A binder for this site on a G-D-S-L family lipolytic protein from a Bacteroidales bacterium faces a mixed chemical problem. Helices and loops place aliphatic and aromatic groups beside charged side chains and exposed backbone, so covering the greasy parts risks stripping water from polar groups that then need new partners. The binder here is a nanobody, and each trial alters the template, the best design so far. All structures, and all judgements about binding, come from computer prediction rather than experiment.

Target sequence: MNKSTSFFLAVLAFFLFSPSNGQKPTYNLDIVYIGNSITQGVQLDNPDENAPPAFATKYIRTLQGVESARFLNRGKSGYTTVNFLPTPDGELSKAISAVKEFHTDNSRLLVFSIMLGTNDSAEEGPKGSPLYPEEYHFNIKAITDKLLLEFPGCKVIYQQPIWYSPTTYNRSRYLKAGLERLQSYFPELKTLVTEYALSNPGEVLMGDTTAFDYFRENYLTDLIPESGNAGTFYLHPNRKGAEVLGRFWANGIFEALSTLQ

Starting nanobody: QVQLVESGGGLVQPGGSLRLSCVASGFTKSVLQVNWFRQAPGKEREFVAGVLIVDGLTYYADSVKGRFTVSRDDAKNTVYLQMNSLKPEDTGVYYCKRFDLYTGLSLWGQGTQVTVSS

Predicted structure:
């Protein structure tokens, strides 16, 4: 949609332009969050209320045009795109079964919010790491295609992974090379969205792309200091960080859905 | 202990064909993906093609789509890369990479040289 030139007329527009073209649908959202430990809300008390999915869903309910929202948190600590590949007994199959039990009212819009790549970027440790950006691309595509097949009419929204410190080395080795590798995945998400806009228009959308920079600048207040093999590292949000990430995701979801009008 | 051996490389003229093999020794029940990479002199290793074993989904880099085909023979524990309409730009060392679900590690073969020149 060409946004920049269409609104030139609005400056002149207290003449009689009709606003009727701007009527937005009312949303009733079933949001399923797919991700890793950051989505799961590890180290947070009561993640049903304090993990990023809970905050995202709470915040999106406040946005104009959202009548209701509820969620399912499918974050799994340590998980990569490889763990979510569509295998008969894998995590994606379990998530699909849980979604079928959760999403029983087809008048509601089913939305998948996916943030994966953090663990894929490690040099060593997590399953399948280190992942080349093309491998990441095709794994995300395989996951997305399976969800679209199983849930006709759903939306899939990619959330760009957030920053972690270049000192990150717990049981798994990430460090500066891991952080650089994580950033190599970001263009692949944009490429996927562009490809799906041609093959499956309106079904696969880009969510937040700004939280990475926020957490790079605010890690001292919003990420948990952890002890590791390369000193103190910052990877997992504290409660404030989870709330902020939730707001980024909610805005990302809402803006993505708004492009469909 | 699992080992990967690539074979089938060689010298070929432009427009020719080669078939590479990636043979795994040992038990391989936990294989999820087999991916092919190549590395030209002075360049970074790049993705070529791959297969998701469980459902046979194949995928290709744009530079090789329509020219290269991945296939497999499960009885021989082998994945093939059929390379047709070869170009000088396809020259490089070709590696197979396998993710081993049981160990959680990625395994690389030693590589096989492909040279496309007239």
């Amino acid at each position: 949609m060409n946004k920049s030139t269409s609104f030139f007329l609005a400056v002149l527009a207290f003449f009689l332009f009709s606003p009727s073209n701007g009527q937005k649908p009312t949303y009733n959202l079933d949001i399923v969050y797919i991700g890793n430990s950051i989505t799961q809300g590890v180290q947070l008390d009561n993640p049903d209320e304090n993990a990023p999915p809970a905050f995202a869903t709470k915040y999106i309910r406040t946005l104009q045009g959202v009548e209701s929202a509820r969620f399912l948190n499918r974050g799994k600590s340590g998980y990569t795109t490889v763990n979510f590949l569509p295998t008969p007994d894998g995590e994606l199959s379990k998530a699909i079964s849980a979604v079928k039990e959760f999403h029983t009212d087809n008048s509601r819009l089913l939305v998948f919010s996916i943030m994966l790549g953090t663990n894929d970027s490690a040099e060593e440790g997590p399953k399948g790491s280190p992942l080349y950006p093309e491998e990441y691309h095709f794994n995300i595509k395989a996951i997305t295609d399976k969800l679209l097949l199983e849930f006709p009419g759903c939306k899939v929204i990619y959330q760009q992974p957030i920053w972690y410190s270049p000192t990150t080395y717990n049981r798994s080795r990430y460090l500066k090379a891991g952080l650089e590798r994580l950033q190599s995945y970001f263009p692949e998400l944009k490429t996927l969205v562009t490809e799906y806009a041609l093959s499956n228009p309106g079904e696969v959308l880009m969510g937040d792309t700004t939280a990475f920079d926020y957490f790079r600048e605010n890690y001292l207040t919003d990420l948990i200091p952890e002890s590791g093999n390369a000193g103190t590292f910052y990877l997992h949000p504290n409660r404030k960080g989870a709330e902020v990430l939730g707001r980024f995701w909610a805005n990302g979801i809402f803006e993505a859905l708004s492009t469909l009008q | 202990q699992v080992q990967l051996v690539e074979s089938g490389g060689g010298l070929v003229q432009p427009g020719g064909s080669l078939r590479l093999s990636c043979v795994a020794s040992g038990f391989t029940k936990s294989v999820l993906q087999v991916n092919w990479f190549r590395q030209a002199p002075g360049k970074e290793r790049e993705f070529v093609a791959g297969v998701l074993i469980v459902d046979g989904l194949t995928y290709y880099a744009d530079s090789v789509k329509g020219r290269f085909t991945v296939s497999r023979d499960d009885a021989k524990n082998t994945v093939y890369l059929q390379m047709n309409s070869l170009k000088p730009e396809d020259t490089g060392v070709y590696y197979c990479k396998r993710f081993d679900l049981y160990t959680g590690l990625s395994l690389w073969g030693q590589g096989t040289q492909v040279t496309v020149s007239s």

Residues are numbered sequentially along each chain, not by an antibody scheme.

## Trial 1: L52V

The binder's L52, in CDR2, rests against target P86, and L52V shortens it. Predicted binding deteriorates sharply. No reliable bound arrangement emerges, perhaps because valine cannot reach far enough to cover this nonpolar surface.

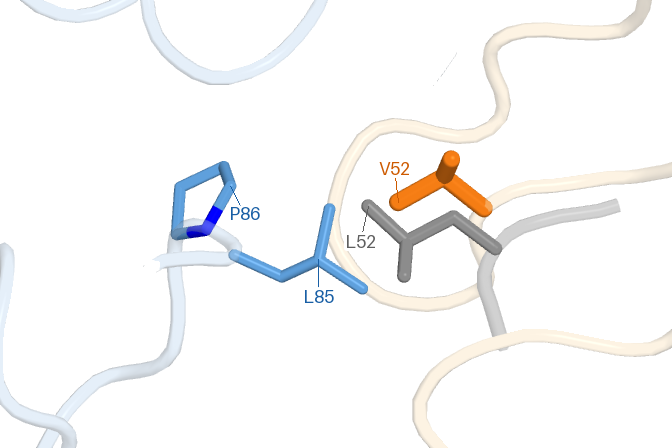
L52V near target L85 and P86, with the old side chain gray, the new one orange and target residues blue, as in all close-ups. These views use one predicted model apiece and draw its polar contacts as dashes; the text follows the consensus of the predictions, so the two can differ.

## Trial 2: G56D

G56D adds a carboxylate at a CDR2 position with no lasting target contact. Set against the template, the variant is indistinguishable in predicted binding. D56 also finds no partner and probably stays in water. Although the backbone of binder L101 gains a hydrogen bond to target K127, the template is kept.

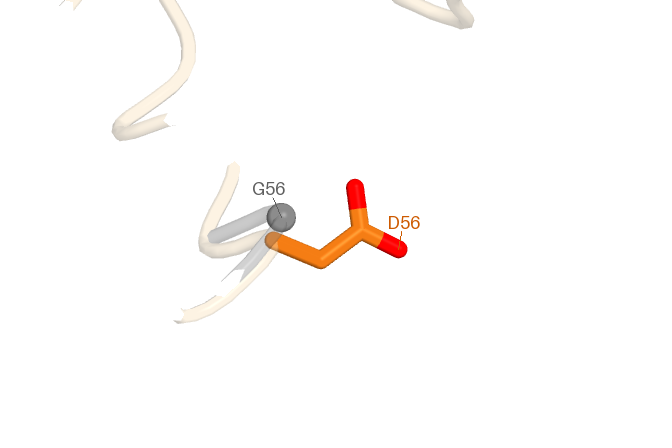
G56D, with no target residue close enough to be drawn.

## Trial 3: K97L

In CDR3, K97 lies against target E135, forms a salt bridge with it and hydrogen-bonds to the backbone of target P130. Next to the template, K97L is predicted to bind far worse. The complex cannot be placed with confidence. Leucine offers neither charge nor a side-chain donor, which likely leaves these polar groups unsatisfied.

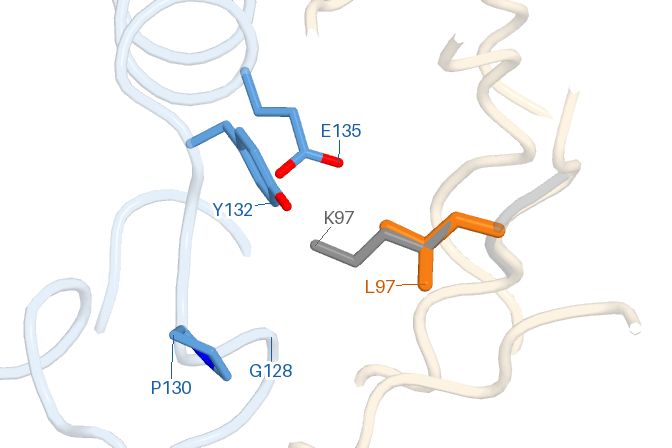
K97L laid onto the earlier design's pose, with target G128, P130, Y132 and E135.

## Trial 4: L32R

L32R replaces a CDR1 leucine that only grazes target V82 and T87. The computed strength of binding shrinks greatly, and no trustworthy pose remains. Such light contacts hardly explain the loss, though a long, charged side chain may disturb the loop.

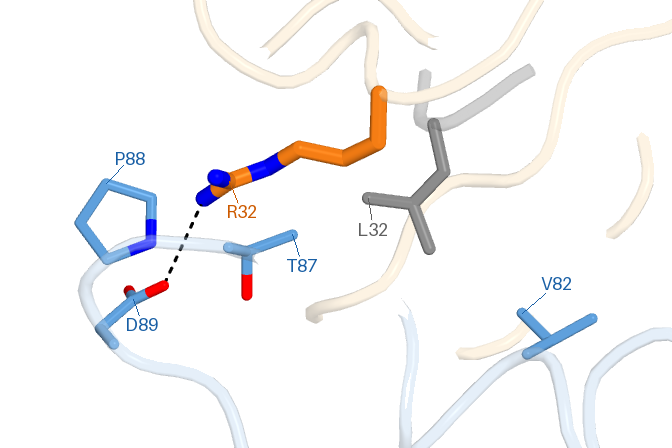
L32R with target V82, T87, P88 and D89.

## Trial 5: L32I, Q33E, L101M and S106R

Among the binder residues swapped here, Q33 touches target L85 and hydrogen-bonds to N139. The others make glancing contacts: L32 with V82 and T87, L101 with K127, and S106 with G128 and S129. Together the swaps greatly lower predicted affinity, leaving the pose uncertain. Q33E puts an acid near a binding site that already holds target E135, a possible cost, but no swap can be singled out.

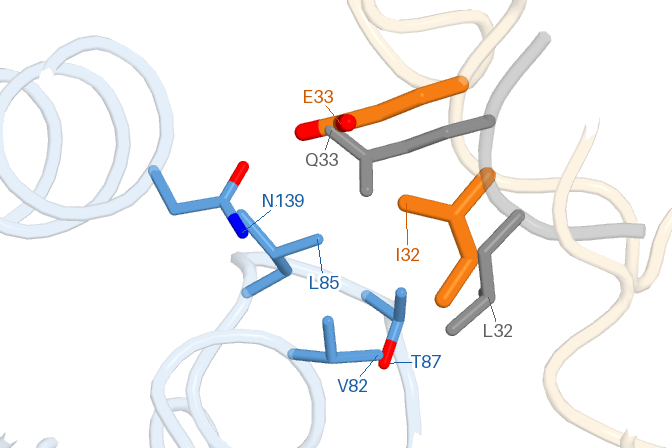
Q33E and L32I with target V82, L85, T87 and N139.

## Trial 6: L101G

L101G removes a CDR3 side chain that brushes target K127. Modelled binding deteriorates severely. G101 holds no contact, the pose shifts, and binder K97 no longer nestles against target E135. Glycine's flexibility may loosen a loop that positions other interface residues.

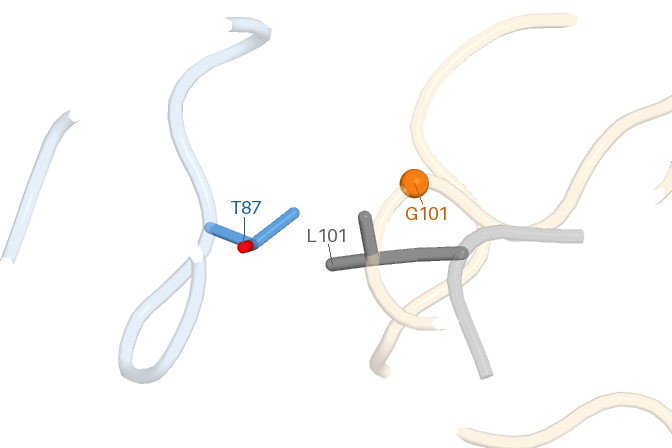
L101G near target T87, with the old binder laid onto the new pose.

## Trial 7: F99D

The ring of F99, in CDR3, lies against target V82, K127 and G128. Compared with the template, F99D is far inferior in predicted binding and yields no dependable pose. A short carboxylate may be costly to bury beside V82, or may be repelled by target E135.

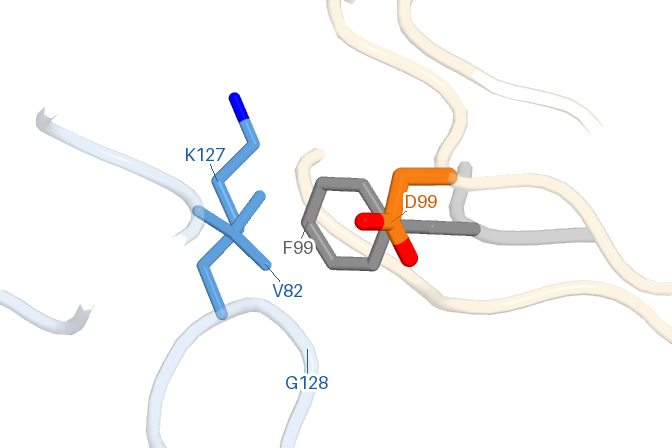
F99D with target V82, K127 and G128.

## Trial 8: G104L

G104L adds a side chain where CDR3 just skims target K127 and G128. The variant is predicted to bind better. L104 settles against target V82, N83 and K127 and makes a backbone-to-backbone hydrogen bond with G128, while binder F99 gains contact with target L131. Leucine plausibly covers surface that glycine leaves bare. G104L enters the template.

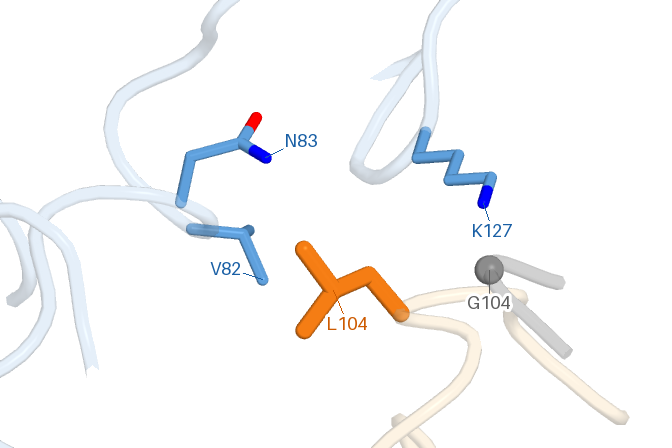
G104L with target V82, N83 and K127, the old binder laid onto the new pose.

## Trial 9: F99K

Binder F99 now touches target V82, G128 and L131. With F99K, the predicted strength of binding persists. K99 keeps only V82, so the ring seems dispensable in this template. Unlike aspartate, lysine offers a hydrocarbon stem and a charge compatible with target E135. The template is unchanged.

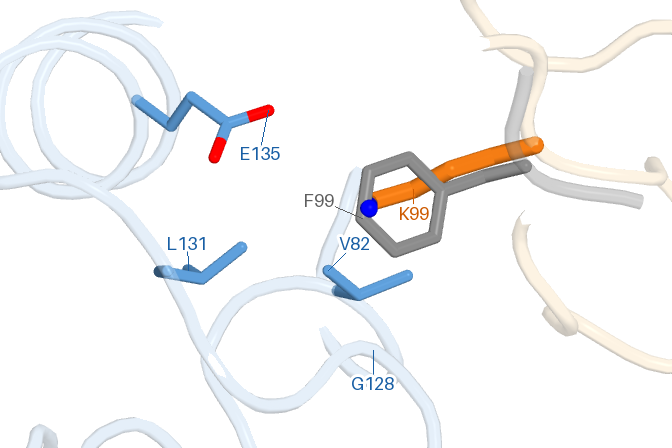
F99K with target V82, G128, L131 and E135.

## Trial 10: L32V

In this template, binder L32 leans on target L85. L32V lowers computed affinity by a wide margin. V32 touches both L85 and T87, yet binder L101 loses target T87, and binder L104 loses V82 and N83. Leucine at 32 may therefore help hold CDR3 in place.

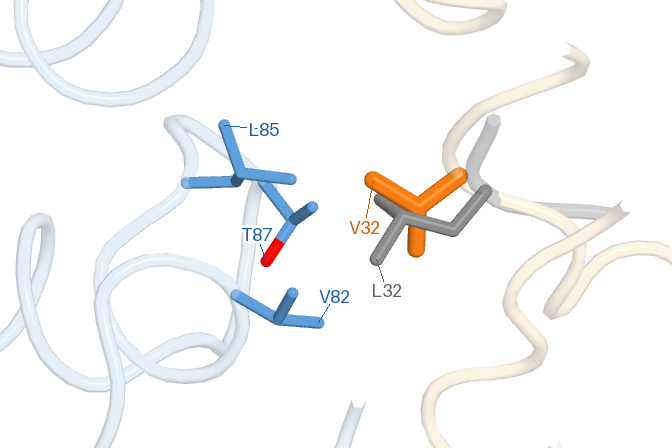
L32V with target V82, L85 and T87.

## Trial 11: F99T

F99T exchanges the ring lying on target V82, G128 and L131 for a small, neutral side chain. Predicted binding improves greatly. T99 merely grazes V82, and the hydrogen bonds from binder K97 to target P130 and from binder L104 to target G128 disappear, so the contacts do not explain the gain. Threonine might relieve crowding without bringing aspartate's charge. F99T is carried forward.

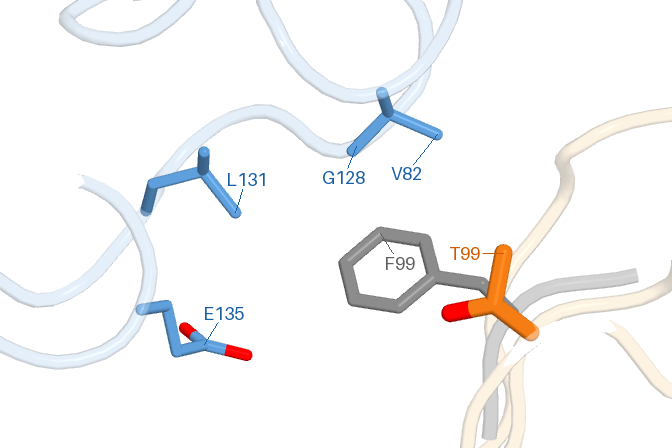
F99T with target V82, G128, L131 and E135.

## Trial 12: V54T

V54, in CDR2, lightly touches target P86 and T87, and V54T gives it a hydroxyl with little change in shape. The variant's modelled binding is indistinguishable from the template's. T54 hydrogen-bonds to the backbone of P86, but binder L52 loses its contact with that proline. The effects may cancel, and the swap is not adopted.

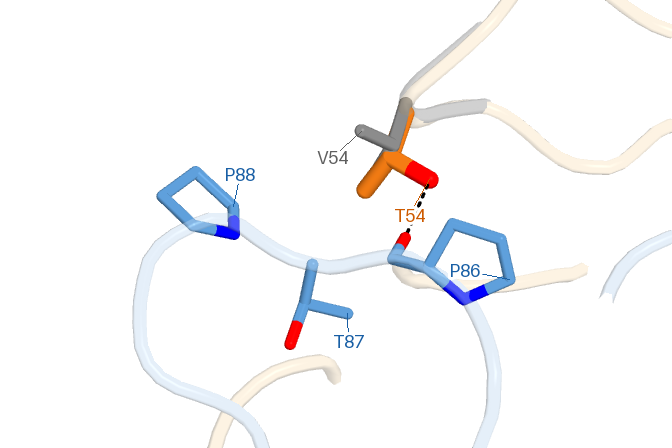
V54T with target P86, T87 and P88.

## Trial 13: L104A

L104A trims the binder side chain that covers target V82, N83 and K127. The variant is expected to bind far worse than the template. A104 retains K127 and forms the backbone hydrogen bond with G128, and binder K97 regains close contact with target E135. These evidently fail to offset the loss of V82 and N83, suggesting that reach matters here.

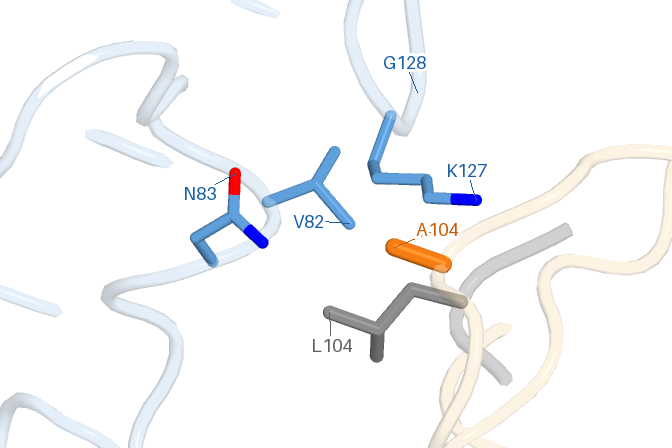
L104A with target V82, N83, K127 and G128.

## Trial 14: L32K, D55N, L57G and L104P

Before these swaps, binder L32 contacts target L85, and binder L104 contacts V82, N83 and K127. In CDR2, D55 and L57 brush target P86 and A142, respectively. The predicted strength of binding shrinks drastically.

K32 moves to V82 and P104 to target G125, while N55 and G57 hold nothing. Binder K97 and T99 gain contacts, but L101 loses target T87. Losing the leucines at 32 and 104 is a plausible cause, given the single swaps, though their shares cannot be separated.

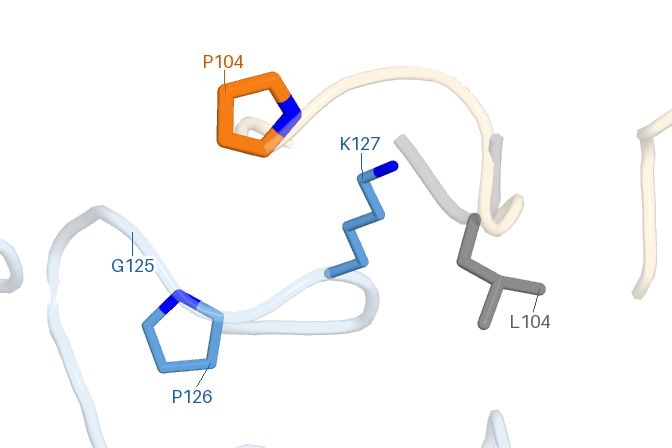
L104P with target G125, P126 and K127, the old binder laid onto the new pose.

## Trial 15: L32F, D55I, L101I and L104F

All the incoming residues are hydrophobic. Beforehand, binder L32 meets target L85, D55 grazes P86, L101 meets T87, and L104 covers V82, N83 and K127. Relative to the template, the combination greatly lowers predicted affinity.

I55, I101 and F104 keep their predecessors' partners, and binder L57 draws closer to target A142, but F32 loses touch with the target. Position 32 is thus a suspect, although unchanged partners do not guarantee an equally good fit elsewhere.

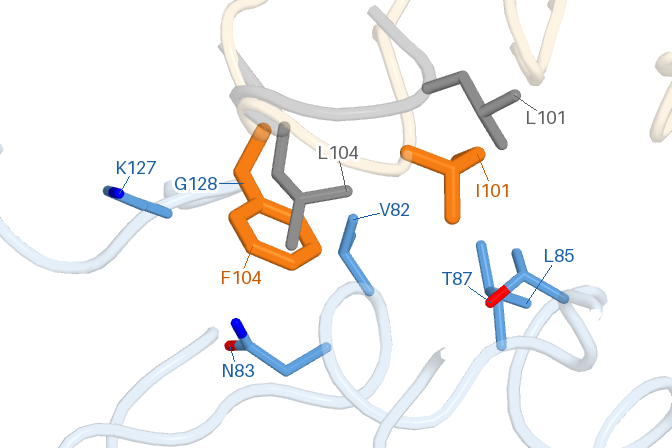
L104F and L101I with target V82, N83, L85, T87, K127 and G128.

## Trial 16: L52I, V54T, D55I and L57S

These swaps all fall in CDR2. Binder L52 lies against target L85 and P86, while V54 skims P86 and T87, D55 skims P86, and L57 skims A142. Predicted binding improves.

I55 now sits against P86, and T54 hydrogen-bonds to that proline's backbone. I52 lightly touches target L85, F138 and A142, and S57 has no lasting partner. I55 may take over the cover of P86 that was lost with V54T alone, but the gain belongs to the group. All four swaps are kept.

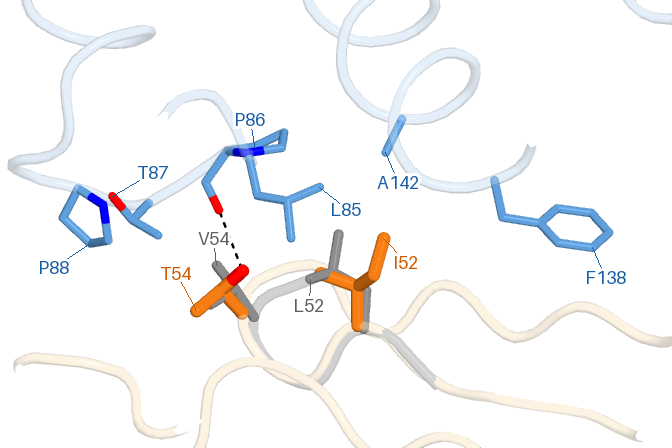
L52I and V54T with target L85, P86, T87, P88, F138 and A142.

## The resulting design

The best design overall carries L52I, V54T, D55I, L57S, F99T and G104L. Its interface is modelled with confidence, and it is predicted to bind far better than the starting nanobody.

Final sequence: QVQLVESGGGLVQPGGSLRLSCVASGFTKSVLQVNWFRQAPGKEREFVAGVIITIGSTYYADSVKGRFTVSRDDAKNTVYLQMNSLKPEDTGVYYCKRTDLYTLLSLWGQGTQVTVSS

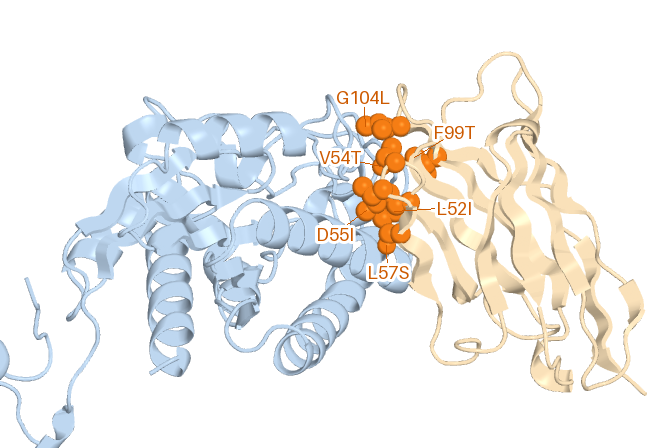
The final complex, with the target pale blue, the binder pale orange and the side chains that differ from the start as orange spheres.

## What this target wants

The predictions favor a polar center flanked by fitted nonpolar contacts. Binder K97 supplies a positive charge for target E135 and a donor for the P130 backbone, while binder N35 and Q33 hydrogen-bond to target E135 and N139. Around them, binder F37, R45 and W108 meet target Y132, F47 meets E134 and F138, and Y59 meets F138, although these five positions go untested.

On the target's V82 to T87 stretch, the predictions favor binder leucines: at 104 for V82 and N83, at 32 for L85, and at 101 for T87. Small, neutral threonine is the best residue tried at 99. In CDR2, a hydroxyl at 54 and an aliphatic group at 55 suit target P86, as part of a set with I52 and S57.

The models argue against replacing K97 with leucine, placing aspartate at 99, shortening 52, 101 or 104, and exchanging L32, where every variant tried fares far worse. They also caution against judging by contacts alone, since a swap can shed them and still improve predicted binding.